# Designing a nanobody against Hexamita inflata PDI3

The target is protein disulfide isomerase PDI3 from Hexamita inflata, possibly a single domain of it.

Target sequence: MIALVVSFSQVLDVTNNLGQEIKKNKYILVNYCDTKNKFCNILKPKYDELAVQMESSQFVIAFIDCSLNKDSCKNNEVNNYPTLNLYISGKLVEEYNFGPKEVVDIKKWLQAWDGKEL

Starting nanobody, numbered sequentially along the chain: QVQLQESGGGLVQAGGSLRLSCAASGNTFNILTWGWYRQAPGKEREFVASIFNVDITFYADSVKGRFTISRDNAKNTVYLQMNSLKPEDTAVYYCAVKLLRGGATFKNNDYWGQGTQVTVSS

Predicted structure:
Amino acid sequence: MIALVVSFSQVLDVTNNLGQEIKKNKYILVNYCDTKNKFCNILKPKYDELAVQMESSQFVIAFIDCSLNKDSCKNNEVNNYPTLNLYISGKLVEEYNFGPKEVVDIKKWLQAWDGKEL
Amino acid sequence: QVQLQESGGGLVQAGGSLRLSCAASGNTFNILTWGWYRQAPGKEREFVASIFNVDITFYADSVKGRFTISRDNAKNTVYLQMNSLKPEDTAVYYCAVKLLRGGATFKNNDYWGQGTQVTVSS
């Protein structure tokens, strides 16, 4: 059997181009994290799986390492980690909070936004 | 600045129902998410239910099918309908909100009520 290798990352690293990717993509979820943060590390494998499950959707699943670009995270008013912000057409529309941080739950939330416009 | 007032708690027999309310007042623009939490004696505060701006709801497994969260945006009020109550539902129930803040201010936008006691007797 010939394995078809997909050579691109499922999670888009936006550490150095956050603003550009927010403007470019109609739907983008950004995981704001510091790689030294315990809860970020707990979330990471779930977030990676979310990206796999959302691969064929309109949603871009992205992350930023705020330890490598503190100004970008500060300018987006992120003051705790992890923070999951959904942007639609360049605008922050909702932060995922007060909910379980399992793949099925975050996916359910994103799918509720599918097809909505500002 | 937001102030939350819970009401509707009390004593009820197992199998009974209660409806909790939480009214928000003050600067209520941009309420993002409403949540209900509960804390039983000697236990950590635990998630019960939430309703997001996009009208999606989440429930803890222990209450799914028995509790329903809803809201009335005109009244800035969230509700928790609690049916088929069990003694293990006995707790102080807290209402919470998260505000969406744009612009230059970095502030904690989580606001909590003082809680309402729910006691479910055998």

All structures and binding outcomes here are computed predictions, and none has been measured.

## CDR3 and the target's loops

Q: Trial 1 mutates the nanobody's alanine 96, arginine 101 and phenylalanine 106, all in CDR3, to tyrosine. Ala96 rests against target Phe98, while the other two have no lasting contact. How does this compare with the parent, the best design so far?

A: Predicted binding is reduced, so the parent stays. Tyr96 still meets target Phe98, Tyr101 lies against target Glu77, and Tyr106 grazes it. However, binder Thr57 and Phe58 lose contact with target Lys108, suggesting that the added bulk shifts the nanobody.

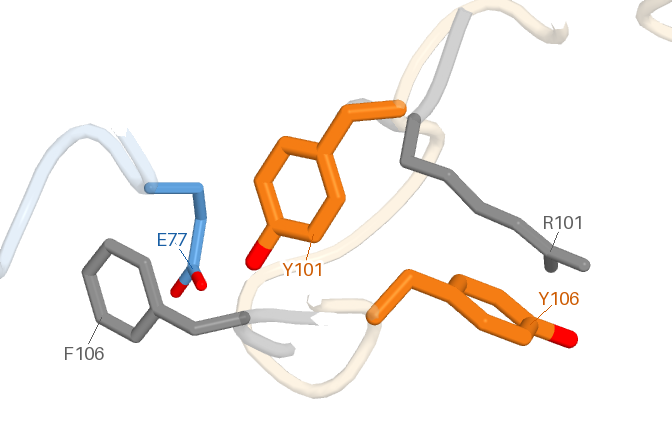
Phenylalanine 106 and arginine 101 to tyrosine near target Glu77, with the old binder overlaid on the new pose (old side chains gray, new ones orange, target residues blue). Dashes in these pictures mark polar contacts in a single prediction; some don't hold up in repeat predictions, and the text doesn't count them.

## CDR1, CDR2 and the aromatic patch

Q: Trial 2 changes glycine 35 to methionine in CDR1 and phenylalanine 58 to glutamate in CDR2. Gly35 brushes target Phe98, and Phe58 lies against target Tyr96, Pro100, Asp105 and Lys108. What follows?

A: Predicted binding is sharply reduced, with no reliable pose, and both mutations are dropped. Glutamate may be repelled by target Asp105, or methionine may crowd target Phe98.

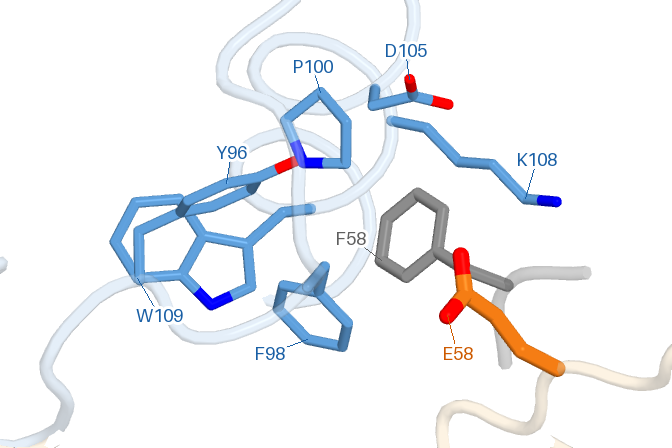
Phenylalanine 58 to glutamate, with target Tyr96, Phe98, Pro100, Asp105, Lys108 and Trp109.

Q: Trial 3 makes threonine 33 to isoleucine in CDR1, plus leucine 100 to proline and alanine 104 to methionine in CDR3. Thr33 contacts target Phe98, Leu100 skims target Leu92 and Val93, and Ala104 has no regular partner. What is the effect?

A: The variant is expected to be a weaker binder and is set aside. Ile33 adds contact with target Glu94, Met104 grazes target Glu77, and binder Arg101 reaches target Leu92, while Pro100 has no lasting contact. These changes do not clearly explain the decline.

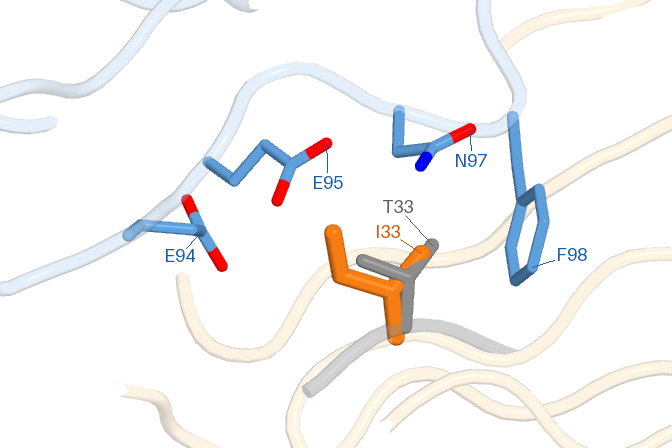
Threonine 33 to isoleucine, with target Glu94, Glu95, Asn97 and Phe98.

## CDR2 and the target helix

Q: Trial 4 pairs isoleucine 56 to lysine with phenylalanine 106 to leucine. Ile56 sits on the target helix at Lys108, Trp109 and Ala112, whereas Phe106 has no steady partner. How does the design fare?

A: It is predicted to bind much more weakly, and no dependable pose emerges. The parent stays. Placing a positive charge on a partly nonpolar surface beside target Lys108 is a plausible cause.

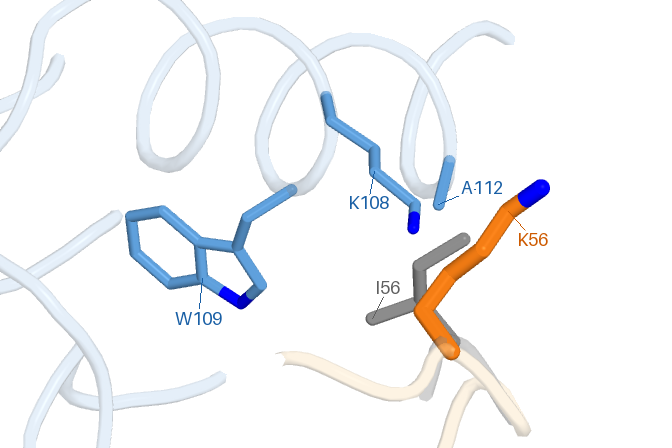
Isoleucine 56 to lysine, with target Lys108, Trp109 and Ala112.

Q: Trial 5 changes phenylalanine 58 to tryptophan and, in CDR3, lysine 107 to leucine. Phe58 lies between the target's Pro100 loop and its helix, and Lys107 just reaches target Asn79. What is predicted?

A: The pair is predicted to destabilize the complex severely, leaving its arrangement uncertain, and is discarded. Tryptophan's larger ring system may not fit the space phenylalanine fills.

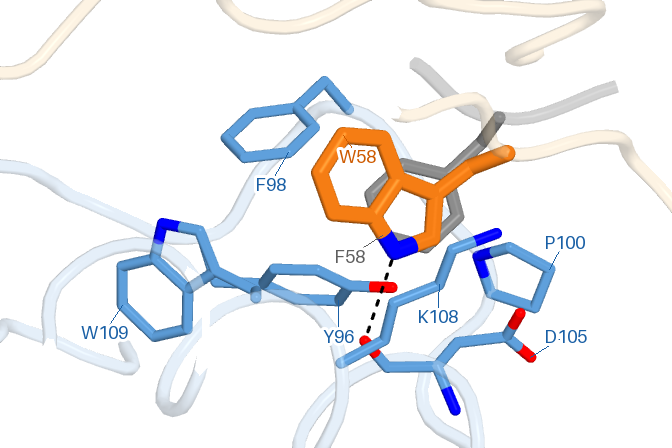
Phenylalanine 58 to tryptophan, with target Tyr96, Phe98, Pro100, Asp105, Lys108 and Trp109.

Q: Trial 6 makes phenylalanine 52 to tyrosine and valine 54 to asparagine, both in CDR2. Phe52 nestles among target Glu94, Tyr96, Phe98 and Trp109, and Val54 contacts target Ala112, Trp113 and Lys116. What happens?

A: Predicted binding is reduced, and the parent is retained. Tyr52 trades packing against target Phe98 for a hydrogen bond to its backbone, and Asn54 only skims the helix. Lost nonpolar contact may outweigh the new bond in this parent.

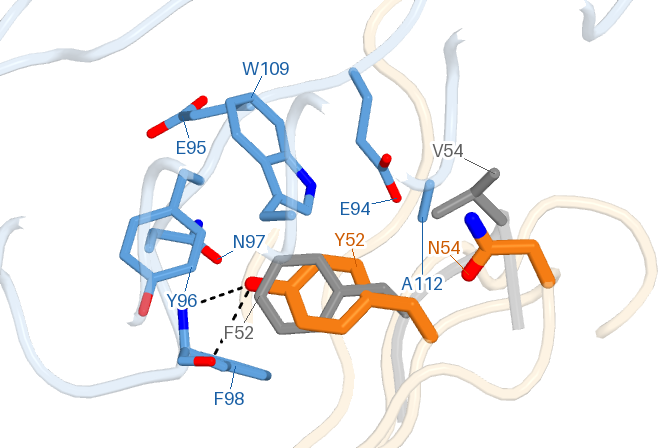
Phenylalanine 52 to tyrosine and valine 54 to asparagine, with target Glu94 through Phe98, Trp109 and Ala112.

Q: Trial 7 changes leucine 32 to phenylalanine in CDR1, phenylalanine 52 to leucine and phenylalanine 58 to leucine. Leu32 touches target Glu94, and both old rings lie against target Tyr96 and its surroundings. What results?

A: Predicted binding is essentially unchanged, so the parent stays. Phe32 keeps the contact with target Glu94. The leucines reach less of the target, Leu52 retaining Tyr96 and Trp109, and Leu58 retaining Tyr96 and Pro100. Nonpolar side chains may suffice here without being aromatic, although Phe32 could mask a loss.

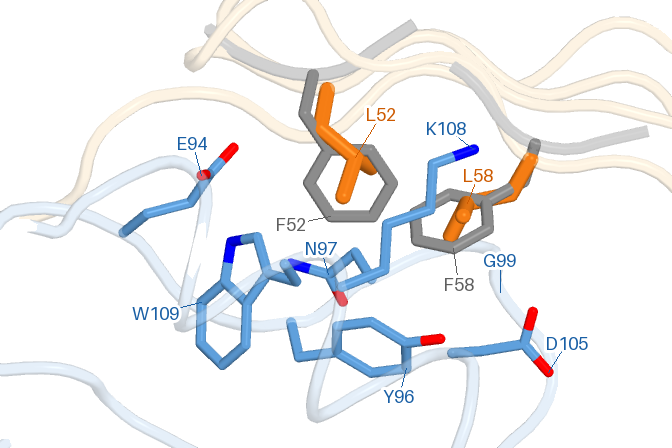
Phenylalanines 58 and 52 to leucine, with target Glu94, Tyr96, Asn97, Gly99, Asp105, Lys108 and Trp109.

## Around the target's Phe98

Q: Trial 8 combines serine 50 to aspartate in CDR2 with glycine 102 to serine in CDR3. Ser50 touches target Phe98 and hydrogen bonds to its backbone, while Gly102 brushes target Glu77. What is the outcome?

A: A far weaker binder is expected, with no reliable pose, and neither mutation is kept. Aspartate probably buries a charge beside the target's ring, and unlike serine it normally cannot donate a hydrogen bond.

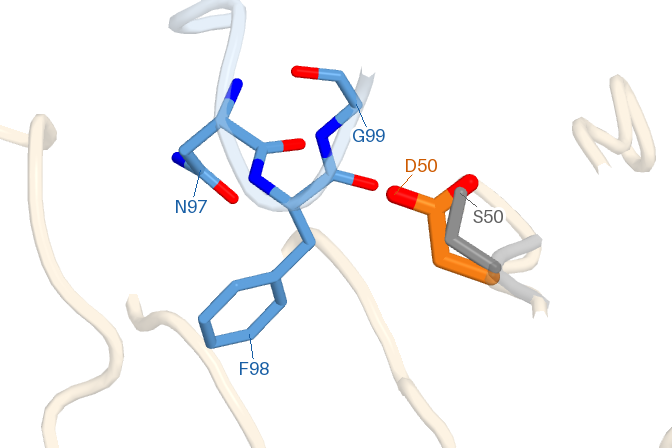
Serine 50 to aspartate, overlaid on the parent's pose, with target Asn97, Phe98 and Gly99.

Q: Trial 9 makes phenylalanine 52 to tyrosine, arginine 101 to proline and, in CDR3, aspartate 110 to threonine. Phe52 sits among the target's aromatic rings, Arg101 has no lasting contact, and Asp110 grazes target Phe98. How does it compare?

A: Predicted binding is improved, and this becomes the parent. Tyr52 keeps the old packing and adds hydrogen bonds to the backbone of target Asn97 and Phe98. Pro101 meets target Leu92, and Thr110 settles against target Phe98. Uncharged side chains probably suit these nonpolar partners. Since Tyr52 also appeared in trial 6, its benefit alone is unclear.

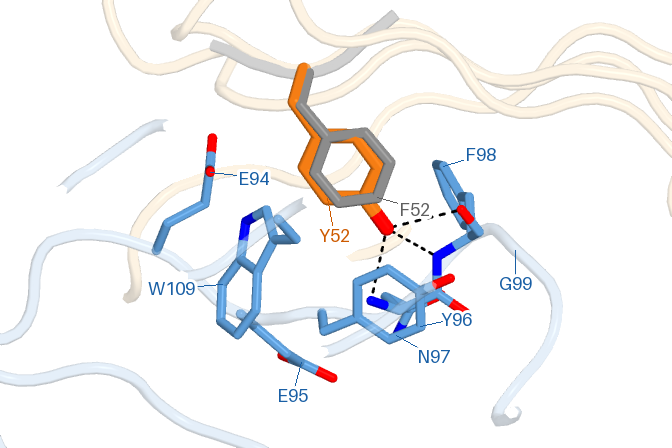
Phenylalanine 52 to tyrosine, with target Glu94 through Gly99 and Trp109.

Q: Trial 10 changes leucine 32 to valine, serine 50 to glycine and phenylalanine 58 to tryptophan. Leu32 contacts target Glu94, Ser50 bonds to the backbone of target Phe98, and Phe58 spans target Tyr96, Pro100 and the helix. What follows?

A: The variant is predicted to bind far more weakly, cannot be placed with confidence, and is dropped. Glycine removes the serine hydroxyl, and tryptophan may again be too large, but their effects cannot be separated.

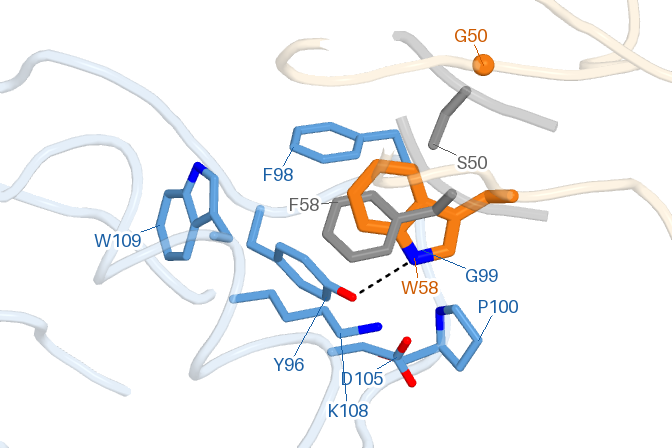
Phenylalanine 58 to tryptophan and serine 50 to glycine, with target Tyr96, Phe98 through Pro100, Asp105, Lys108 and Trp109.

## CDR3 and the target strand

Q: Trial 11 makes threonine 33 to isoleucine and phenylalanine 106 to leucine. Thr33 touches target Phe98, and in this parent the backbone of Phe106 hydrogen bonds to target Asn79. What is predicted?

A: The pair is predicted to stabilize the complex and is carried forward. Ile33 stays on target Phe98, while Leu106 lies along the target strand from Leu92 to Glu95. Binder Tyr52 switches its hydrogen bonds to target Glu94 and Trp109, and framework Tyr37 bonds to the backbone of target Asn97. CDR3 appears better seated. Both mutations featured in earlier setbacks, so context probably matters.

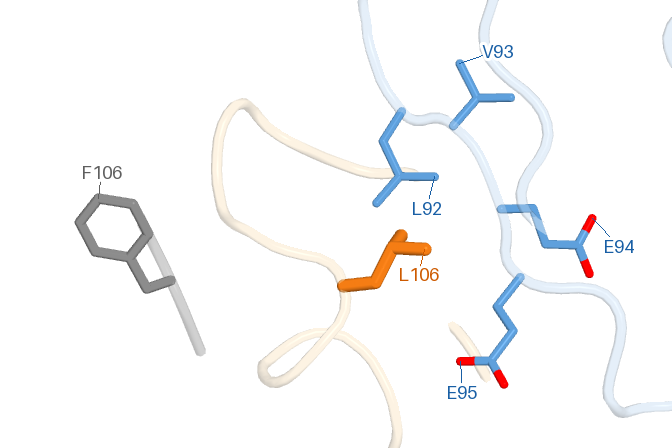
Phenylalanine 106 to leucine, with the old binder overlaid on the new pose beside target Leu92 through Glu95.

Q: Trial 12 changes serine 50 to glutamate, lysine 98 to isoleucine and proline 101 to glutamine. Ser50 bonds to target Phe98, and Pro101 touches target Val93. CDR3's Lys98 forms a salt bridge with target Glu94, hydrogen bonds to target Asn97 and the Glu95 backbone, and lies against target Phe98. What happens?

A: Predicted binding is greatly reduced, without a dependable pose, so the parent stays. Isoleucine cannot supply lysine's polar bonds, and glutamate is probably too large and charged for the serine site.

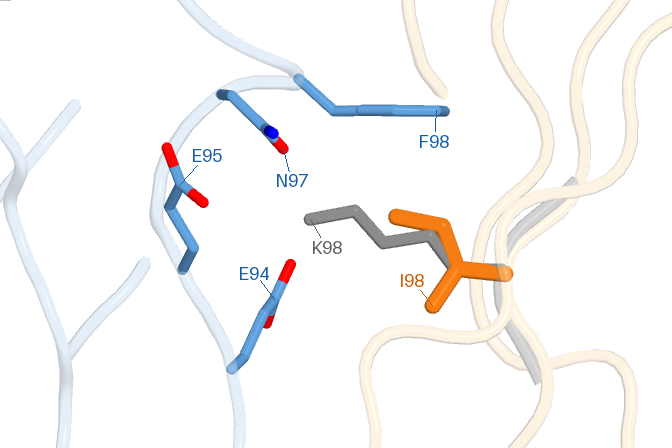
Lysine 98 to isoleucine, overlaid on the parent's pose, with target Glu94, Glu95, Asn97 and Phe98.

Q: Trial 13 makes alanine 96 to glycine, lysine 98 to arginine and proline 101 to valine. Ala96 touches target Phe98, Lys98 pairs with target Glu94, and Pro101 rests on target Val93. What is the effect?

A: This is expected to be a much weaker binder, its pose is uncertain, and it is discarded. Arginine preserves the charge, so lysine's shape may matter too. Alternatively, the other mutations may loosen CDR3.

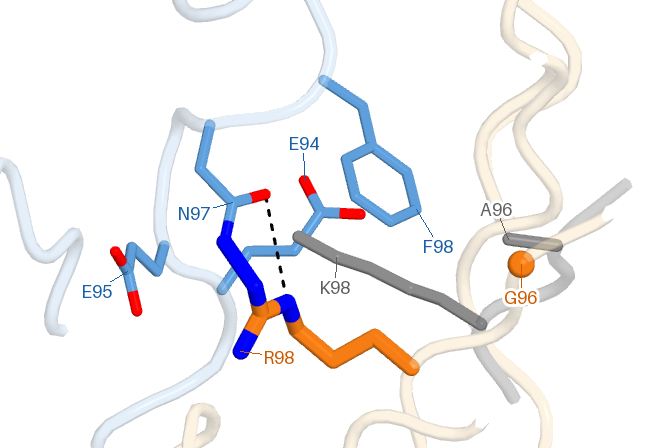
Lysine 98 to arginine and alanine 96 to glycine, with target Glu94, Glu95, Asn97 and Phe98.

Q: Trial 14 changes phenylalanine 29 to arginine in CDR1, lysine 98 to proline and glycine 103 to threonine in CDR3. Only Lys98 has steady contacts, including its salt bridge to target Glu94. How does the design fare?

A: The mutations are predicted to destabilize the complex greatly, with no reliable pose, and none is kept. Losing the lysine's bonds is a likely cause, and proline may also distort the backbone.

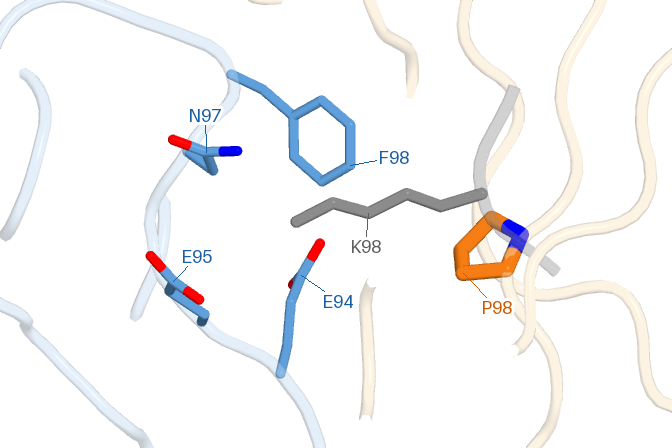
Lysine 98 to proline, with target Glu94, Glu95, Asn97 and Phe98.

## The edges of the interface

Q: Trial 15 makes isoleucine 33 to alanine, valine 54 to asparagine and leucine 106 to threonine. Ile33 contacts target Phe98, Val54 no longer has a regular partner, and Leu106 covers target Leu92 through Glu95. What results?

A: The variant is predicted to bind more tightly and becomes the parent. Ala33 still meets target Phe98, Asn54 grazes target Ala112 and Lys116, and Thr106 retains only target Leu92. Binder Leu32 and Lys98 now pack against target Glu94, and Tyr52 against target Phe98, though it loses its bond to target Trp109. Smaller side chains may let the center fit more closely. Asparagine probably costs less than in trial 6 because Val54 had already disengaged.

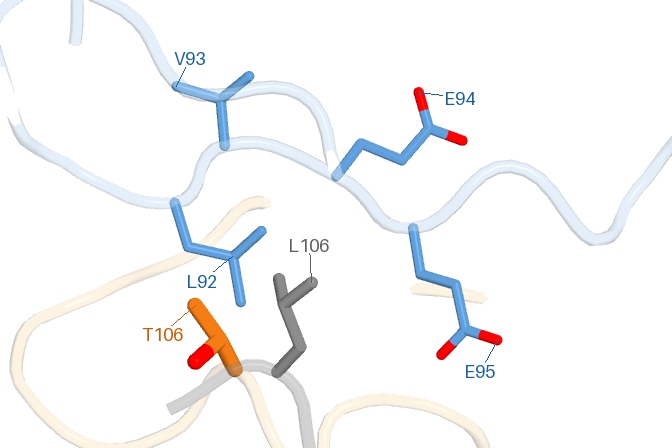
Leucine 106 to threonine, with target Leu92 through Glu95.

Q: Trial 16 changes threonine 57 to leucine in CDR2, phenylalanine 58 to methionine and proline 101 to tyrosine. The Thr57 backbone bonds to target Lys108, Phe58 spans target Gly99, Pro100 and the helix, and Pro101 contacts target Val93 and Leu118. What follows?

A: Predicted binding is sharply reduced, and the parent stays. Leu57 keeps the backbone bond, Met58 preserves most of the packing, and Tyr101 only skims proline's former partners. A poorer fit on the strand may contribute, but the contacts hardly explain so large a drop.

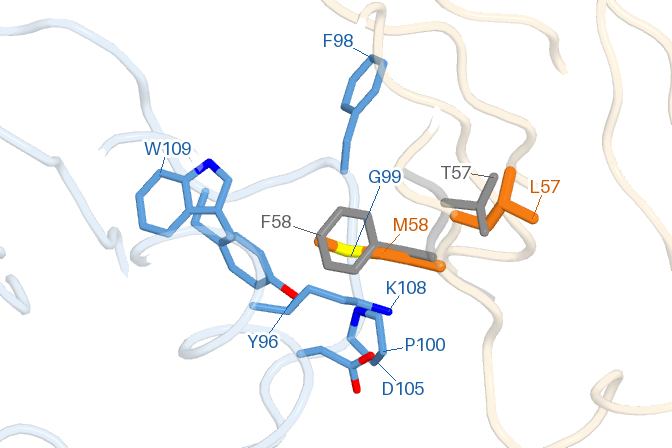
Phenylalanine 58 to methionine and threonine 57 to leucine, with target Tyr96, Phe98 through Pro100, Asp105, Lys108 and Trp109.

## What this target wants

The best design comes from trial 15 and is predicted to bind far more tightly than the start, with a confidently modelled interface. Its changed residues are Ala33, Tyr52, Asn54, Pro101, Thr106 and Thr110.

Final nanobody: QVQLQESGGGLVQAGGSLRLSCAASGNTFNILAWGWYRQAPGKEREFVASIYNNDITFYADSVKGRFTISRDNAKNTVYLQMNSLKPEDTAVYYCAVKLLPGGATTKNNTYWGQGTQVTVSS

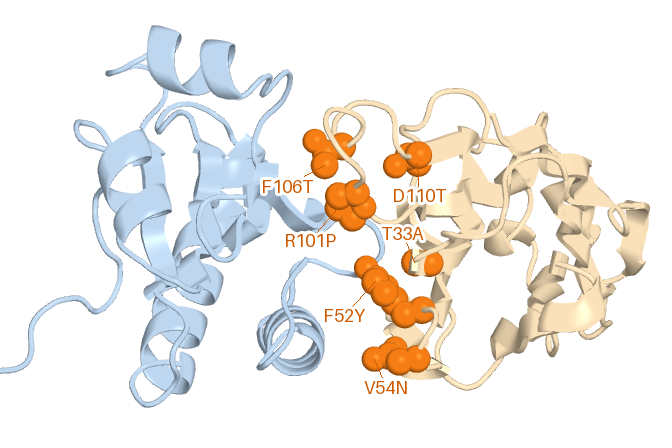
The whole final complex, with the target pale blue, the binder pale orange and side chains that differ from the start as orange spheres.

The predictions favor enclosing target Phe98 with the binder's aromatic Tyr37, Phe47 and Tyr52 and its small, uncharged Ala33, Ser50, Ala96 and Thr110. Ser50 and Tyr37 also hydrogen bond to the backbone of that target loop.

Along the target strand, they favor binder Lys98 and Tyr52 bonding to target Glu94, with compact Pro101 and Thr106 against target Val93, Leu118 and Leu92. At the helix, they favor a backbone bond from binder position 57 to target Lys108 and phenylalanine at position 58, where leucine seems tolerable.

The predictions argue against replacing binder Ser50 or Lys98, placing lysine at 56, or using glutamate, tryptophan or possibly methionine at 58. Because every trial combines mutations, these preferences remain inferences about individual positions.